Scientist: The starting design is an antibody Fv against a bacterial carrier domain-containing protein.

The target sequence is: MNKHLVSVLADVFGVRGDQIAIDLTKENLGSWDSLKQMDLVVSLEREFNILLDIQDIVKMNSVKNIIEVLNGKGVELGV

The starting design is: VH: QVQLVQSGAEVKKPGASVKVSCKASGYNFTLFDINWMRQAPGQGLEWMGWILIPLDFRKYADKFQGRVTFTLDTSISTAYMELSRLRSDDTAVYYCARIVFGPEFKDYWGQGTLVTVSS VL: DVVMTQSPLSLPVTLGQPASISCRSSQSLLPSRVKILFHWYLQKPGQSPQLLIYKVSNRASGVPDRFSGSGSGTDFTLKISRVEAEDVGVYYCMQYSRFFTTFGQGTKLEIK

The predicted pose of the binder on its target:
């Protein structure tokens, strides 16, 4: 998984980088509340220089979906 | 057609509260935001805060923190703004608006609600 | 907090002549730690505000091409190439972010 993305997500959710996995979801991570969702949005927009619309924000309920949204914005995440 | 229709004008005394309604139609209310602004007579626009409905996330402008509350009744697609401990300088036209931040920028404003605070 | 300062605050213009309105932000809107967008609004007499220009230079739907926006960093400009009677009203610059929104003071455009 992209190391920059892992670092951003770990900081937002207040967890270790090794806890950031593709199957991590809002449901299975109790710290992922509405405030963290808005912090996530701001952090991703800043770190990847993108704009997220409301549909993007609502879709981002898992690391898998975050990656899909970032790919749809043209963010290159590598291997 | 997207439309925001606000409640009618109100006259209040200092110290009272006012609750302005904003009924949405023509779109799925639960998938967007509502912003609240006001405009005192002869003055400019002032942002009071917003609610992002899908996340139930509210942000109040610092000036209004502690006096303003945003609530929803999603069964009737209606947002509410309640302002408490009214003062004469709260006399203004209050607006709700949906400000879309996406691939096509369109916003929609209610018609405004005049709130007059006088002794 | 971002403060938006408009100039002039009152703008009398002869029909058919150009007009220019400036807006300066207290902080650079590009690049930013928080994404901040810059818009222009027109409030015609007795009406709600309406979006005129979004993201600095993009005309909103139905806005005539005599309106144009430009700028970057802290300085932004709205231009009207030929003022018409229906352009009368108060023009507001606005910055928008996910945590705060700020309007300029307004520029009242009047004919003559």
């Amino acid at each position: 998984m992209n190391k920059h993305l892992v670092s951003v997500l770990a900081d937002v959710f207040g967890v270790r980088g090794d806890q950031i996995a593709i199957d991590l979801t809002k449901e299975n991570l109790g710290s992922w509340d509405s405030l963290k969702q808005m912090d996530l949005v701001v952090s991703l927009e800043r770190e990847f220089n993108i704009l997220l619309d409301i549909q993007d924000i609502v879709k981002m309920n898992s690391v898998k979906n975050i990656i899909e949204v970032l790919n749809g914005k043209g963010v290159e995440l590598g291997v | 057609q997207v439309q925001l229709v606000q409640s009618g004008a109100e006259v209040k005394k200092p110290g009272a509260s006012v609750k302005v309604s904003c009924k949405a139609s023509g779109y799925n209310f639960t998938l967007f935001d509502i912003n609240w602004m006001r405009q005192a007579p002869g003055q400019g626009l002032e942002w009071m805060g917003w609610i992002l409905i899908p996340l139930d996330f509210r942000k109040y402008a610092d000036k209004f923190q502690g006096r303003v509350t945003f609530t929803l009744d999603t069964s009737i697609s209606t947002a509410y703004m309640e302002l408490s401990r009214l003062r004469s300088d709260d006399t203004a036209v209050y607006y709700c608006a949906r400000i879309v931040f996406g691939p096509e920028f369109k916003d929609y404003w209610g018609q405004g609600t005049l709130v007059t605070v006088s002794s | 907090d971002v403060v938006m300062t408009q100039s002039p605050l009152s703008l009398p213009v002869t029909l058919g002549q150009p007009a220019s309105i400036s807006c300066r932000s207290s902080q650079s809107l590009l690049p930013s730690r928080v994404k901040i967008l810059f818009h222009w609004y027109l409030q015609k007499p007795g009406q709600s505000p309406q979006l005129l220009i979004y993201k600095v230079s993009n005309r909103a739907s139905g806005v005539p091409d005599r309106f144009s926006g430009s700028g970057s960093g802290t300085d932004f400009t709205l231009k009207i190439s030929r003022v018409e009677a229906e352009d009368v009203g108060v023009y507001y610059c606005m910055q928008y972010s996910r945590f705060f929104t700020t309007f300029g003071q307004g520029t009242k455009l009047e004919i003559k």

How does it sit on the target?

Colleague: Numbering each chain sequentially, heavy Trp50, Leu52, Pro54, Leu55 and Phe57 in CDR-H2 cover a largely hydrophobic helical surface that includes target Leu35, Met38, Ile54, Ile57 and Val58. Light Arg98 and Phe99 in CDR-L3 also meet target Met38, while CDR-L1 lies along target Val42, Glu45, Arg46, Asn49 and Leu51. These structures are computed rather than measured, and every verdict on binding is a prediction from a modelled interface score.

Scientist: What does the substitution light p.Arg33Lys do?

Colleague: It scores about level with the start, which remains the baseline. The CDR-L1 arginine rests against target Arg46, whereas lysine only brushes target Val42 and Arg46. The positive charge is retained, and the lost packing seems to matter little.

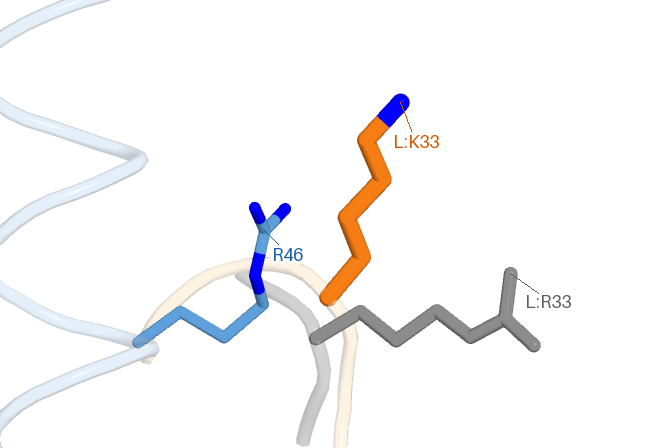
Light p.Arg33Lys beside target Arg46, with the old side chain gray, the new one orange and target residues blue. In every panel, a dashed line is a polar contact in that particular model; the description keeps to bonds found in a majority of the models.

Scientist: What about heavy p.Phe57Ile/p.Phe101Leu with light p.Arg98Phe?

Colleague: The modelled interaction gets much weaker. In the baseline, heavy Phe57 covers target Leu35 and Met38, and heavy Phe101 skims the target's Leu51 loop. Light Arg98 lies against target Met38 and Val41, forms a salt bridge with Glu45 and hydrogen-bonds to the Leu52 backbone. The variant cannot be placed reliably, so its contacts are unknown, and no single substitution can be blamed.

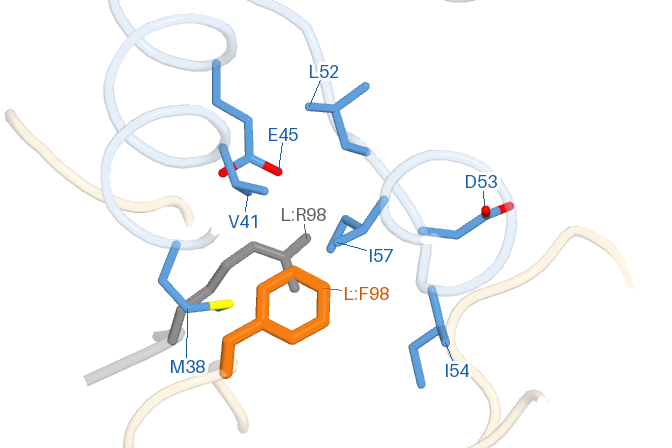
Light p.Arg98Phe with target Met38, Val41, Glu45 and Leu52 among the residues drawn.

Scientist: And light p.Leu37Val?

Colleague: The score is essentially unchanged, so leucine stays. Both side chains at this CDR-L1 position pack against target Leu51, suggesting that a somewhat shorter hydrophobic group can do the same job.

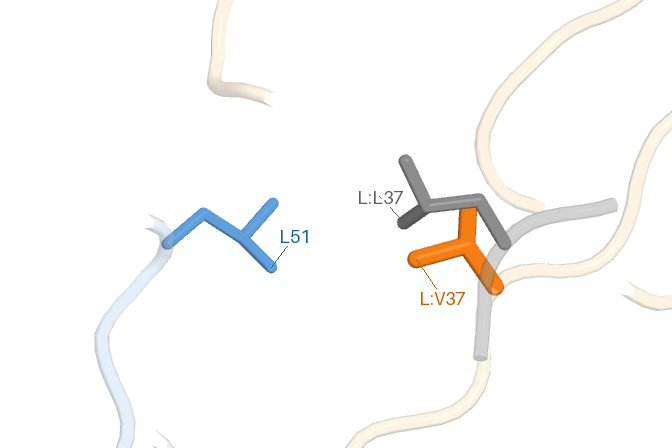
Light p.Leu37Val next to target Leu51.

Scientist: The next step combines heavy p.Leu52Lys/p.Phe101Leu with light p.Phe99Leu. How does it fare?

Colleague: It is inferior to the baseline by the score. Heavy Leu52 originally contacts target Ile54, and light Phe99 contacts target Met38 and Val42. Placing a charge beside isoleucine could be costly, as could removing aromatic rings, but there is no dependable pose to check either idea against.

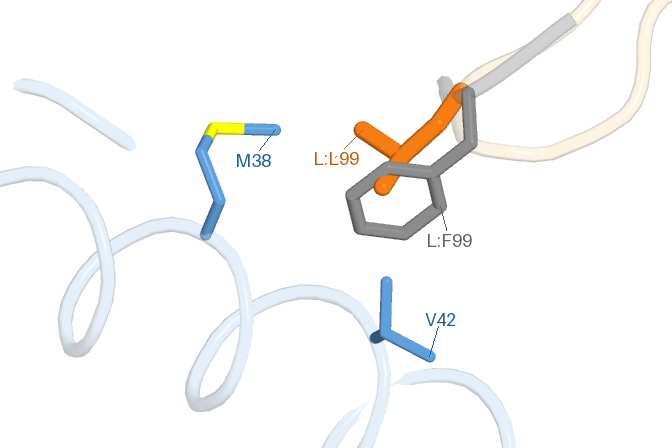
Light p.Phe99Leu, laid onto the earlier design's pose, with target Met38 and Val42.

Scientist: What happens with light p.Arg98Leu alone?

Colleague: The modelled interaction holds roughly steady, and the baseline is kept. Leucine still packs against target Met38 and Val41 but cannot make the salt bridge or hydrogen bond. Heavy Trp50 and light Phe99 also lose their contact with target Met38. Arginine's polar bonds therefore look dispensable, perhaps because they only just repay the cost of taking its charge out of water.

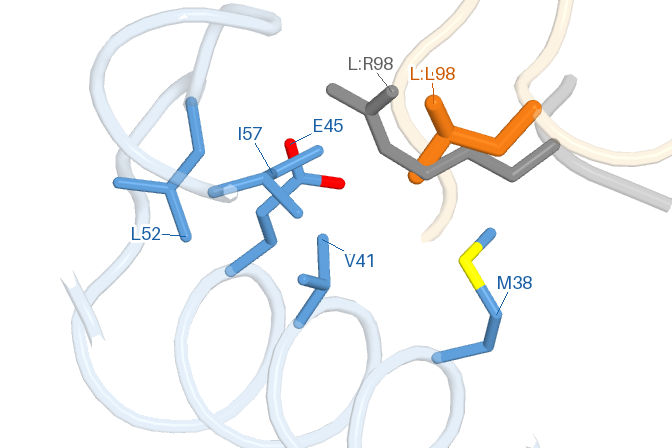
Light p.Arg98Leu among target Met38, Val41, Glu45, Leu52 and Ile57.

Scientist: And light p.Pro31Asp/p.Ser32Gly/p.Arg33Lys, all in CDR-L1?

Colleague: This step scores above the baseline and replaces it. Light residue 31 has no stable target contact before or after, light residue 32 only grazes target Arg46 either way, and light Lys33 gives up arginine's packing there. The contacts do not explain the gain. Greater loop flexibility or less net positive charge near target Arg46 might contribute, but the individual effects are unresolved, beyond the lysine being neutral alone.

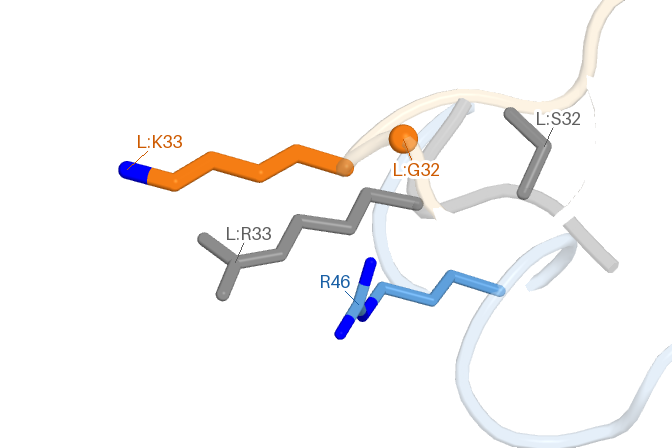
Light p.Ser32Gly/p.Arg33Lys near target Arg46.

Scientist: From there, what does heavy p.Leu55Phe do?

Colleague: It is predicted to destabilize the complex and is dropped. In this baseline, leucine sits against target Gln37 and Met38. Phenylalanine keeps target Gln37, reaches Ile57 and makes a backbone hydrogen bond to Ser34, but leaves Met38. Light Lys35 also comes off target Leu51. The larger, rigid ring may shift the fit at a cost that its new contacts do not cover.

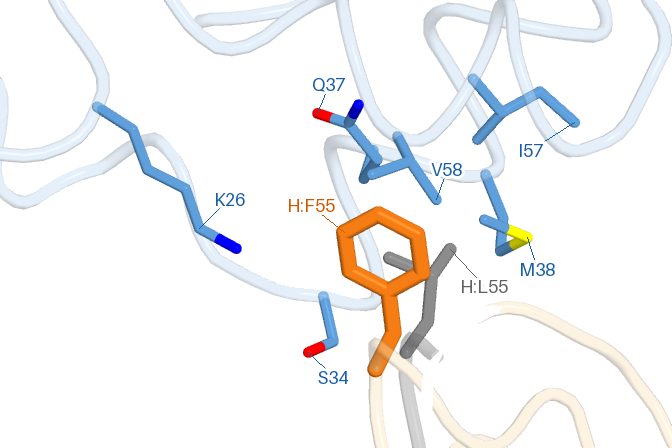
Heavy p.Leu55Phe with target residues including Ser34, Gln37, Met38 and Ile57.

Scientist: How about heavy p.Phe32Ser?

Colleague: The modelled interaction gets much stronger, making this the new baseline. The CDR-H1 phenylalanine presses against target Ile54, which serine hardly reaches. Less contact does not itself explain the gain, but the ring may have been crowding the interface. Consistent with that, heavy Leu52 now contacts target Met38 and Ile57 as well as Ile54, and heavy Phe101 rests on target Leu51.

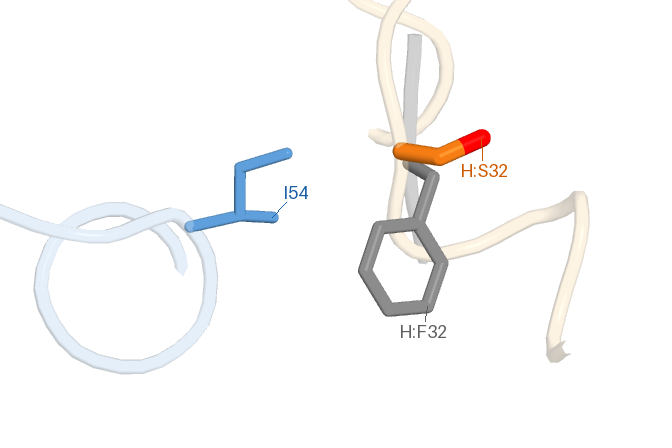
Heavy p.Phe32Ser beside target Ile54.

Scientist: What comes of heavy p.Trp50Ile/p.Phe101Asn/p.Pro103Gln?

Colleague: It scores far below the baseline. Heavy Ile50 loses tryptophan's contact with target Met38, and the polar heavy Asn101 merely skims target Leu51 and Asp53. Heavy residue 103 stays at the fringe, near target Asp53 and Lys73. Heavy Leu31 picks up target Val58, but light Val34, Lys35 and Arg98 each lose some packing. Reduced aromatic coverage is a plausible cause, though replacing proline could also reshape CDR-H3.

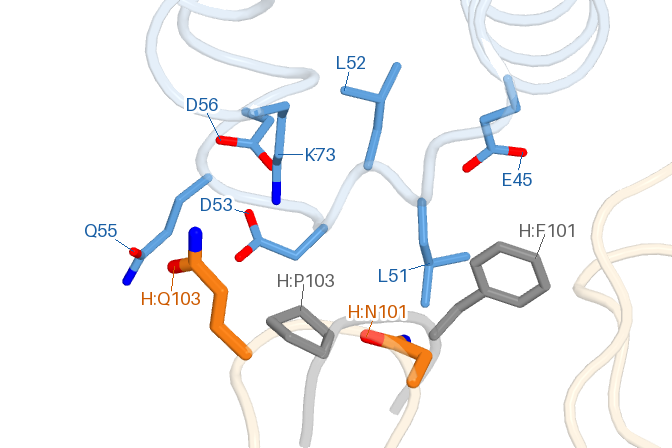
Heavy p.Phe101Asn/p.Pro103Gln with target residues including Leu51, Asp53 and Lys73.

Scientist: And heavy p.Leu52Trp with light p.Lys33Val/p.Arg98Lys?

Colleague: By the score, that combination is far inferior. No trustworthy pose emerges, leaving only the old contacts to reason from. Tryptophan may be too bulky where heavy Leu52 fits among target Met38, Ile54 and Ile57, and lysine may not reproduce the hydrogen-bonding geometry of light Arg98. Light Lys33 has only glancing contacts, but its substitution cannot be cleared either.

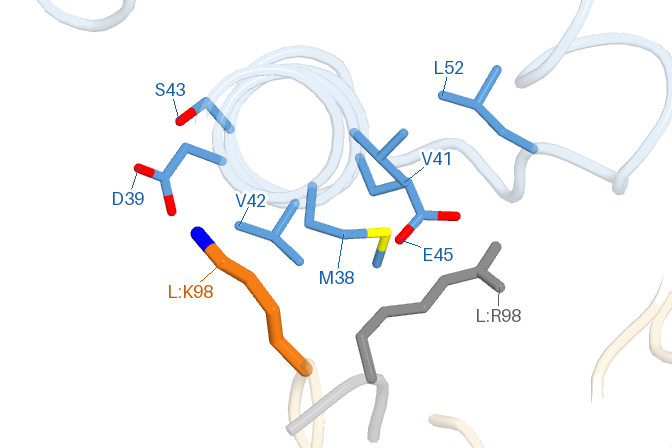
Light p.Arg98Lys, laid onto the earlier design's pose, with target residues including Met38, Val41, Val42, Glu45 and Leu52.

Scientist: What does light p.Arg98Glu do?

Colleague: It is predicted to destabilize the complex greatly. Glutamate forms a salt bridge with target Arg46, but abandons arginine's packing against target Met38, Val41 and Val42 and its bonds to Glu45 and Leu52. Heavy Trp50, Leu55 and Phe101 lose contacts too. Since leucine is tolerated in the starting design, the missing Glu45 bridge is unlikely to be the whole reason. A negative charge probably suits neither this hydrophobic patch nor the neighbouring target Glu45.

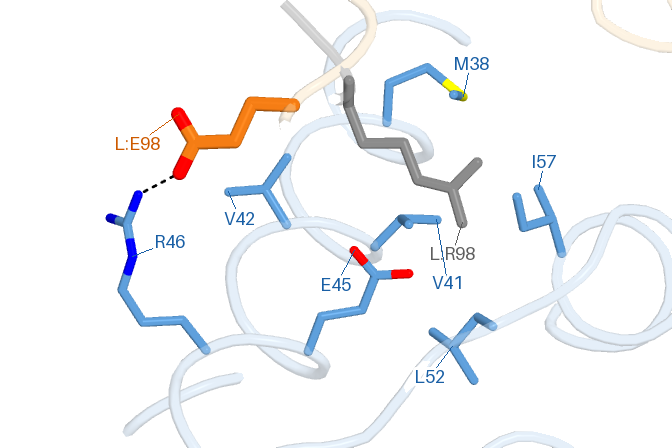
Light p.Arg98Glu with target residues including Met38, Val41, Val42, Glu45 and Arg46.

Scientist: How does light p.Leu37Gly fare?

Colleague: The modelled interaction becomes far weaker. Glycine has no side chain to lay against target Leu51. Nearby, light Val34 loses target Val42, and light Lys35 loses both its packing against target Glu45 and its hydrogen bond to Asn49. Given the earlier tolerance of valine, a branched hydrophobic group here seems both to cover the target and to support CDR-L1.

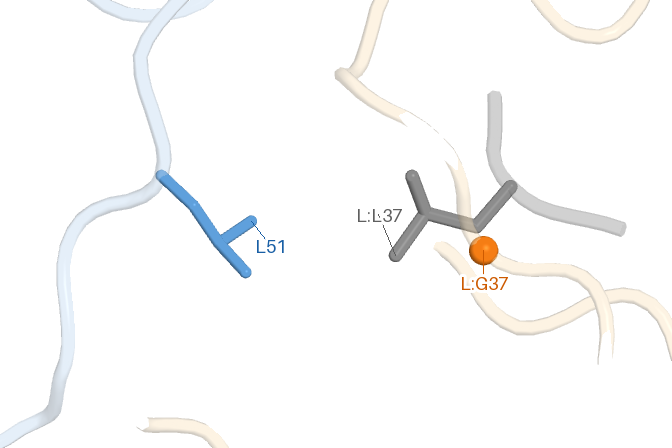
Light p.Leu37Gly next to target Leu51.

Scientist: What about heavy p.Trp50Pro/p.Gly102Met with light p.Leu30Ile?

Colleague: This step scores far below the baseline, and its arrangement on the target is uncertain. Beforehand, heavy Trp50 lies against target Met38, heavy Gly102 grazes target Leu51, and light Leu30 grazes target Arg46. Proline removes a broad ring and a backbone hydrogen-bond donor, while methionine adds bulk to CDR-H3. Either might do harm, but the substitutions are not separated.

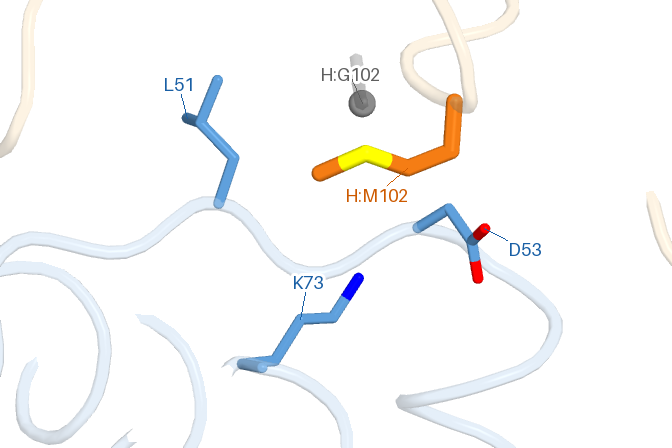
Heavy p.Gly102Met with target Leu51, Asp53 and Lys73.

Scientist: And light p.Arg98Trp?

Colleague: It is about equal by the score, so arginine stays. Tryptophan spreads over target Met38, Val41, Val42, Glu45 and Ile57, and hydrogen-bonds to Glu45. The salt bridge and the bond to target Leu52 disappear, as does heavy Trp50's contact with target Met38. Broader packing appears to offset those losses.

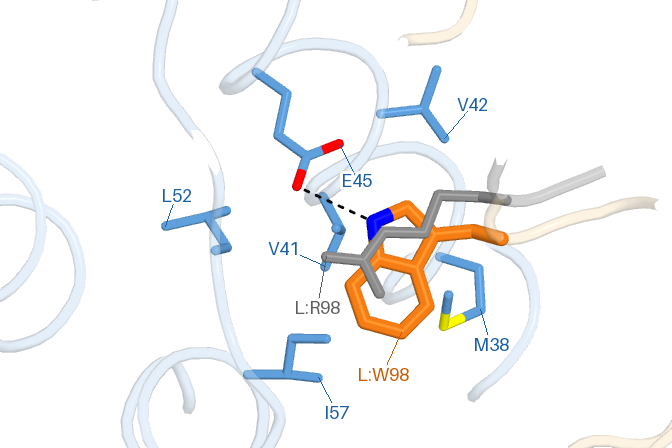
Light p.Arg98Trp among target Met38, Val41, Val42, Glu45, Leu52 and Ile57.

Scientist: What is the effect of light p.Leu30Asn?

Colleague: Predicted stability hardly moves, and the baseline stands. Leucine only just reaches target Arg46, and asparagine has no persistent target contact, so there seems to be little at stake at this edge.

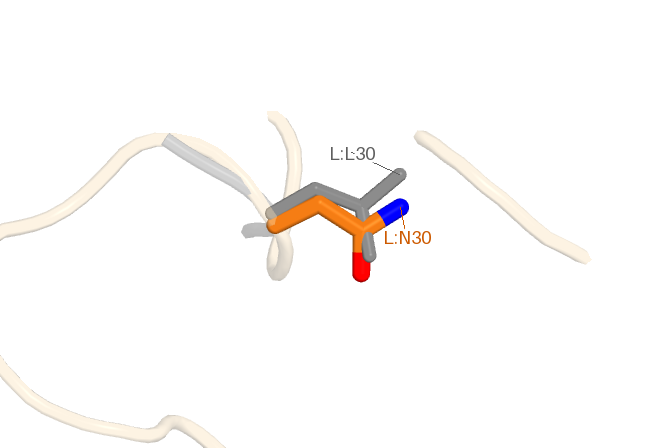
Light p.Leu30Asn, with no target residue close enough to be drawn.

Scientist: And of light p.Asp31Gln?

Colleague: It scores on a par with the baseline and is not carried forward. Both residues merely brush target Arg46. Removing the negative charge has little effect, which argues against aspartate's charge being the main reason for the earlier CDR-L1 gain.

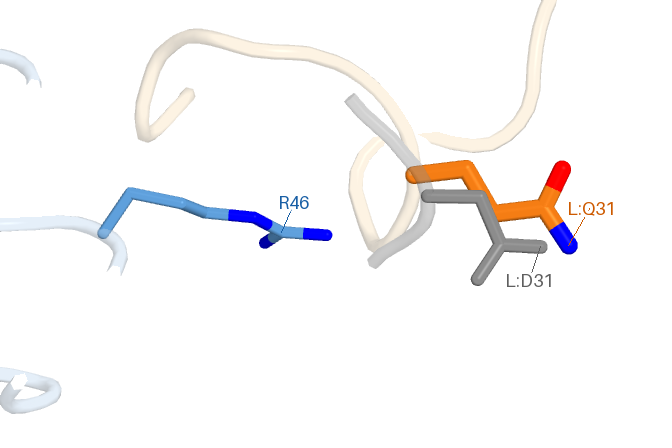
Light p.Asp31Gln near target Arg46.

Scientist: What happens with heavy p.Phe101Val and light p.Gly32Asp/p.Arg98Phe?

Colleague: Together they make the modelled interaction much weaker. Heavy Val101 still contacts target Leu51. Light Asp32 loses the backbone hydrogen bond that glycine makes to target Arg46 in this baseline. Light Phe98 packs against target Met38, Val41, Glu45 and Ile57 without arginine's polar bonds. As leucine and tryptophan are tolerated there, the loss cannot simply be assigned to phenylalanine, and any of the substitutions may contribute.

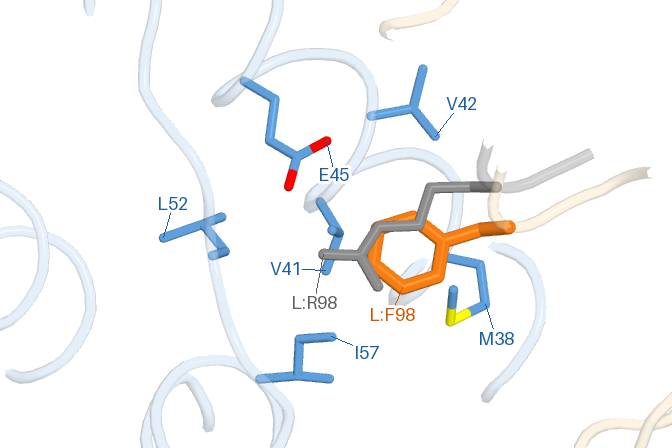
Light p.Arg98Phe among target Met38, Val41, Val42, Glu45, Leu52 and Ile57.

Scientist: Which design ranks best overall?

Colleague: The one carrying heavy p.Phe32Ser and light p.Pro31Asp/p.Ser32Gly/p.Arg33Lys. It scores far above the start, with moderate confidence in its predicted interface.

Its sequence is: VH: QVQLVQSGAEVKKPGASVKVSCKASGYNFTLSDINWMRQAPGQGLEWMGWILIPLDFRKYADKFQGRVTFTLDTSISTAYMELSRLRSDDTAVYYCARIVFGPEFKDYWGQGTLVTVSS VL: DVVMTQSPLSLPVTLGQPASISCRSSQSLLDGKVKILFHWYLQKPGQSPQLLIYKVSNRASGVPDRFSGSGSGTDFTLKISRVEAEDVGVYYCMQYSRFFTTFGQGTKLEIK

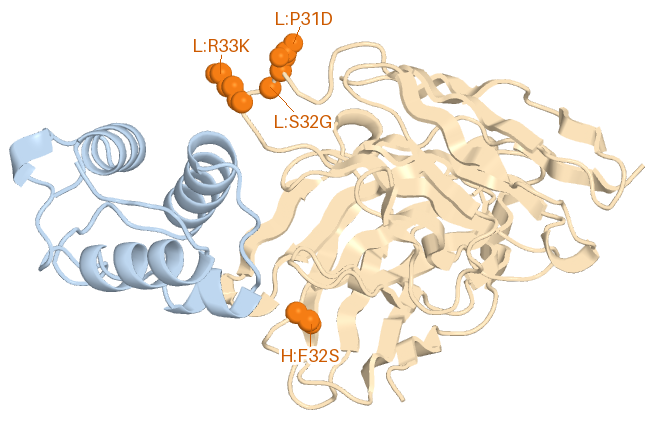
The whole final complex, with the target pale blue, the binder pale orange and side chains that differ from the start as orange spheres.

Scientist: So what does this target want from a binder?

Colleague: The predictions favor well-fitted hydrophobic coverage around target Met38 and Leu51. Heavy Trp50, Leu52, Leu55 and Phe57 surround Met38 together with light Arg98 and Phe99. Heavy Phe101 and Phe105 cover Leu51 with light Leu37 and Lys35, the latter also hydrogen-bonding to target Asn49. Many of these positions change only in combination, or not at all, so their individual importance is inferred from contacts.

Single substitutions give firmer guidance. The predictions prefer small serine to phenylalanine at heavy 32, and leucine to phenylalanine at heavy 55. Light 37 is served by leucine or valine. Light 98 accepts arginine, leucine or tryptophan, all of which pack against target Met38 and Val41. In CDR-L1, light Asp31, Gly32 and Lys33 are favored as a group, although light 30 and 31 have some latitude.

The choices to avoid, on these predictions, are glutamate at light 98, glycine at light 37, phenylalanine at heavy 32 or 55, and replacing several interface aromatics at once.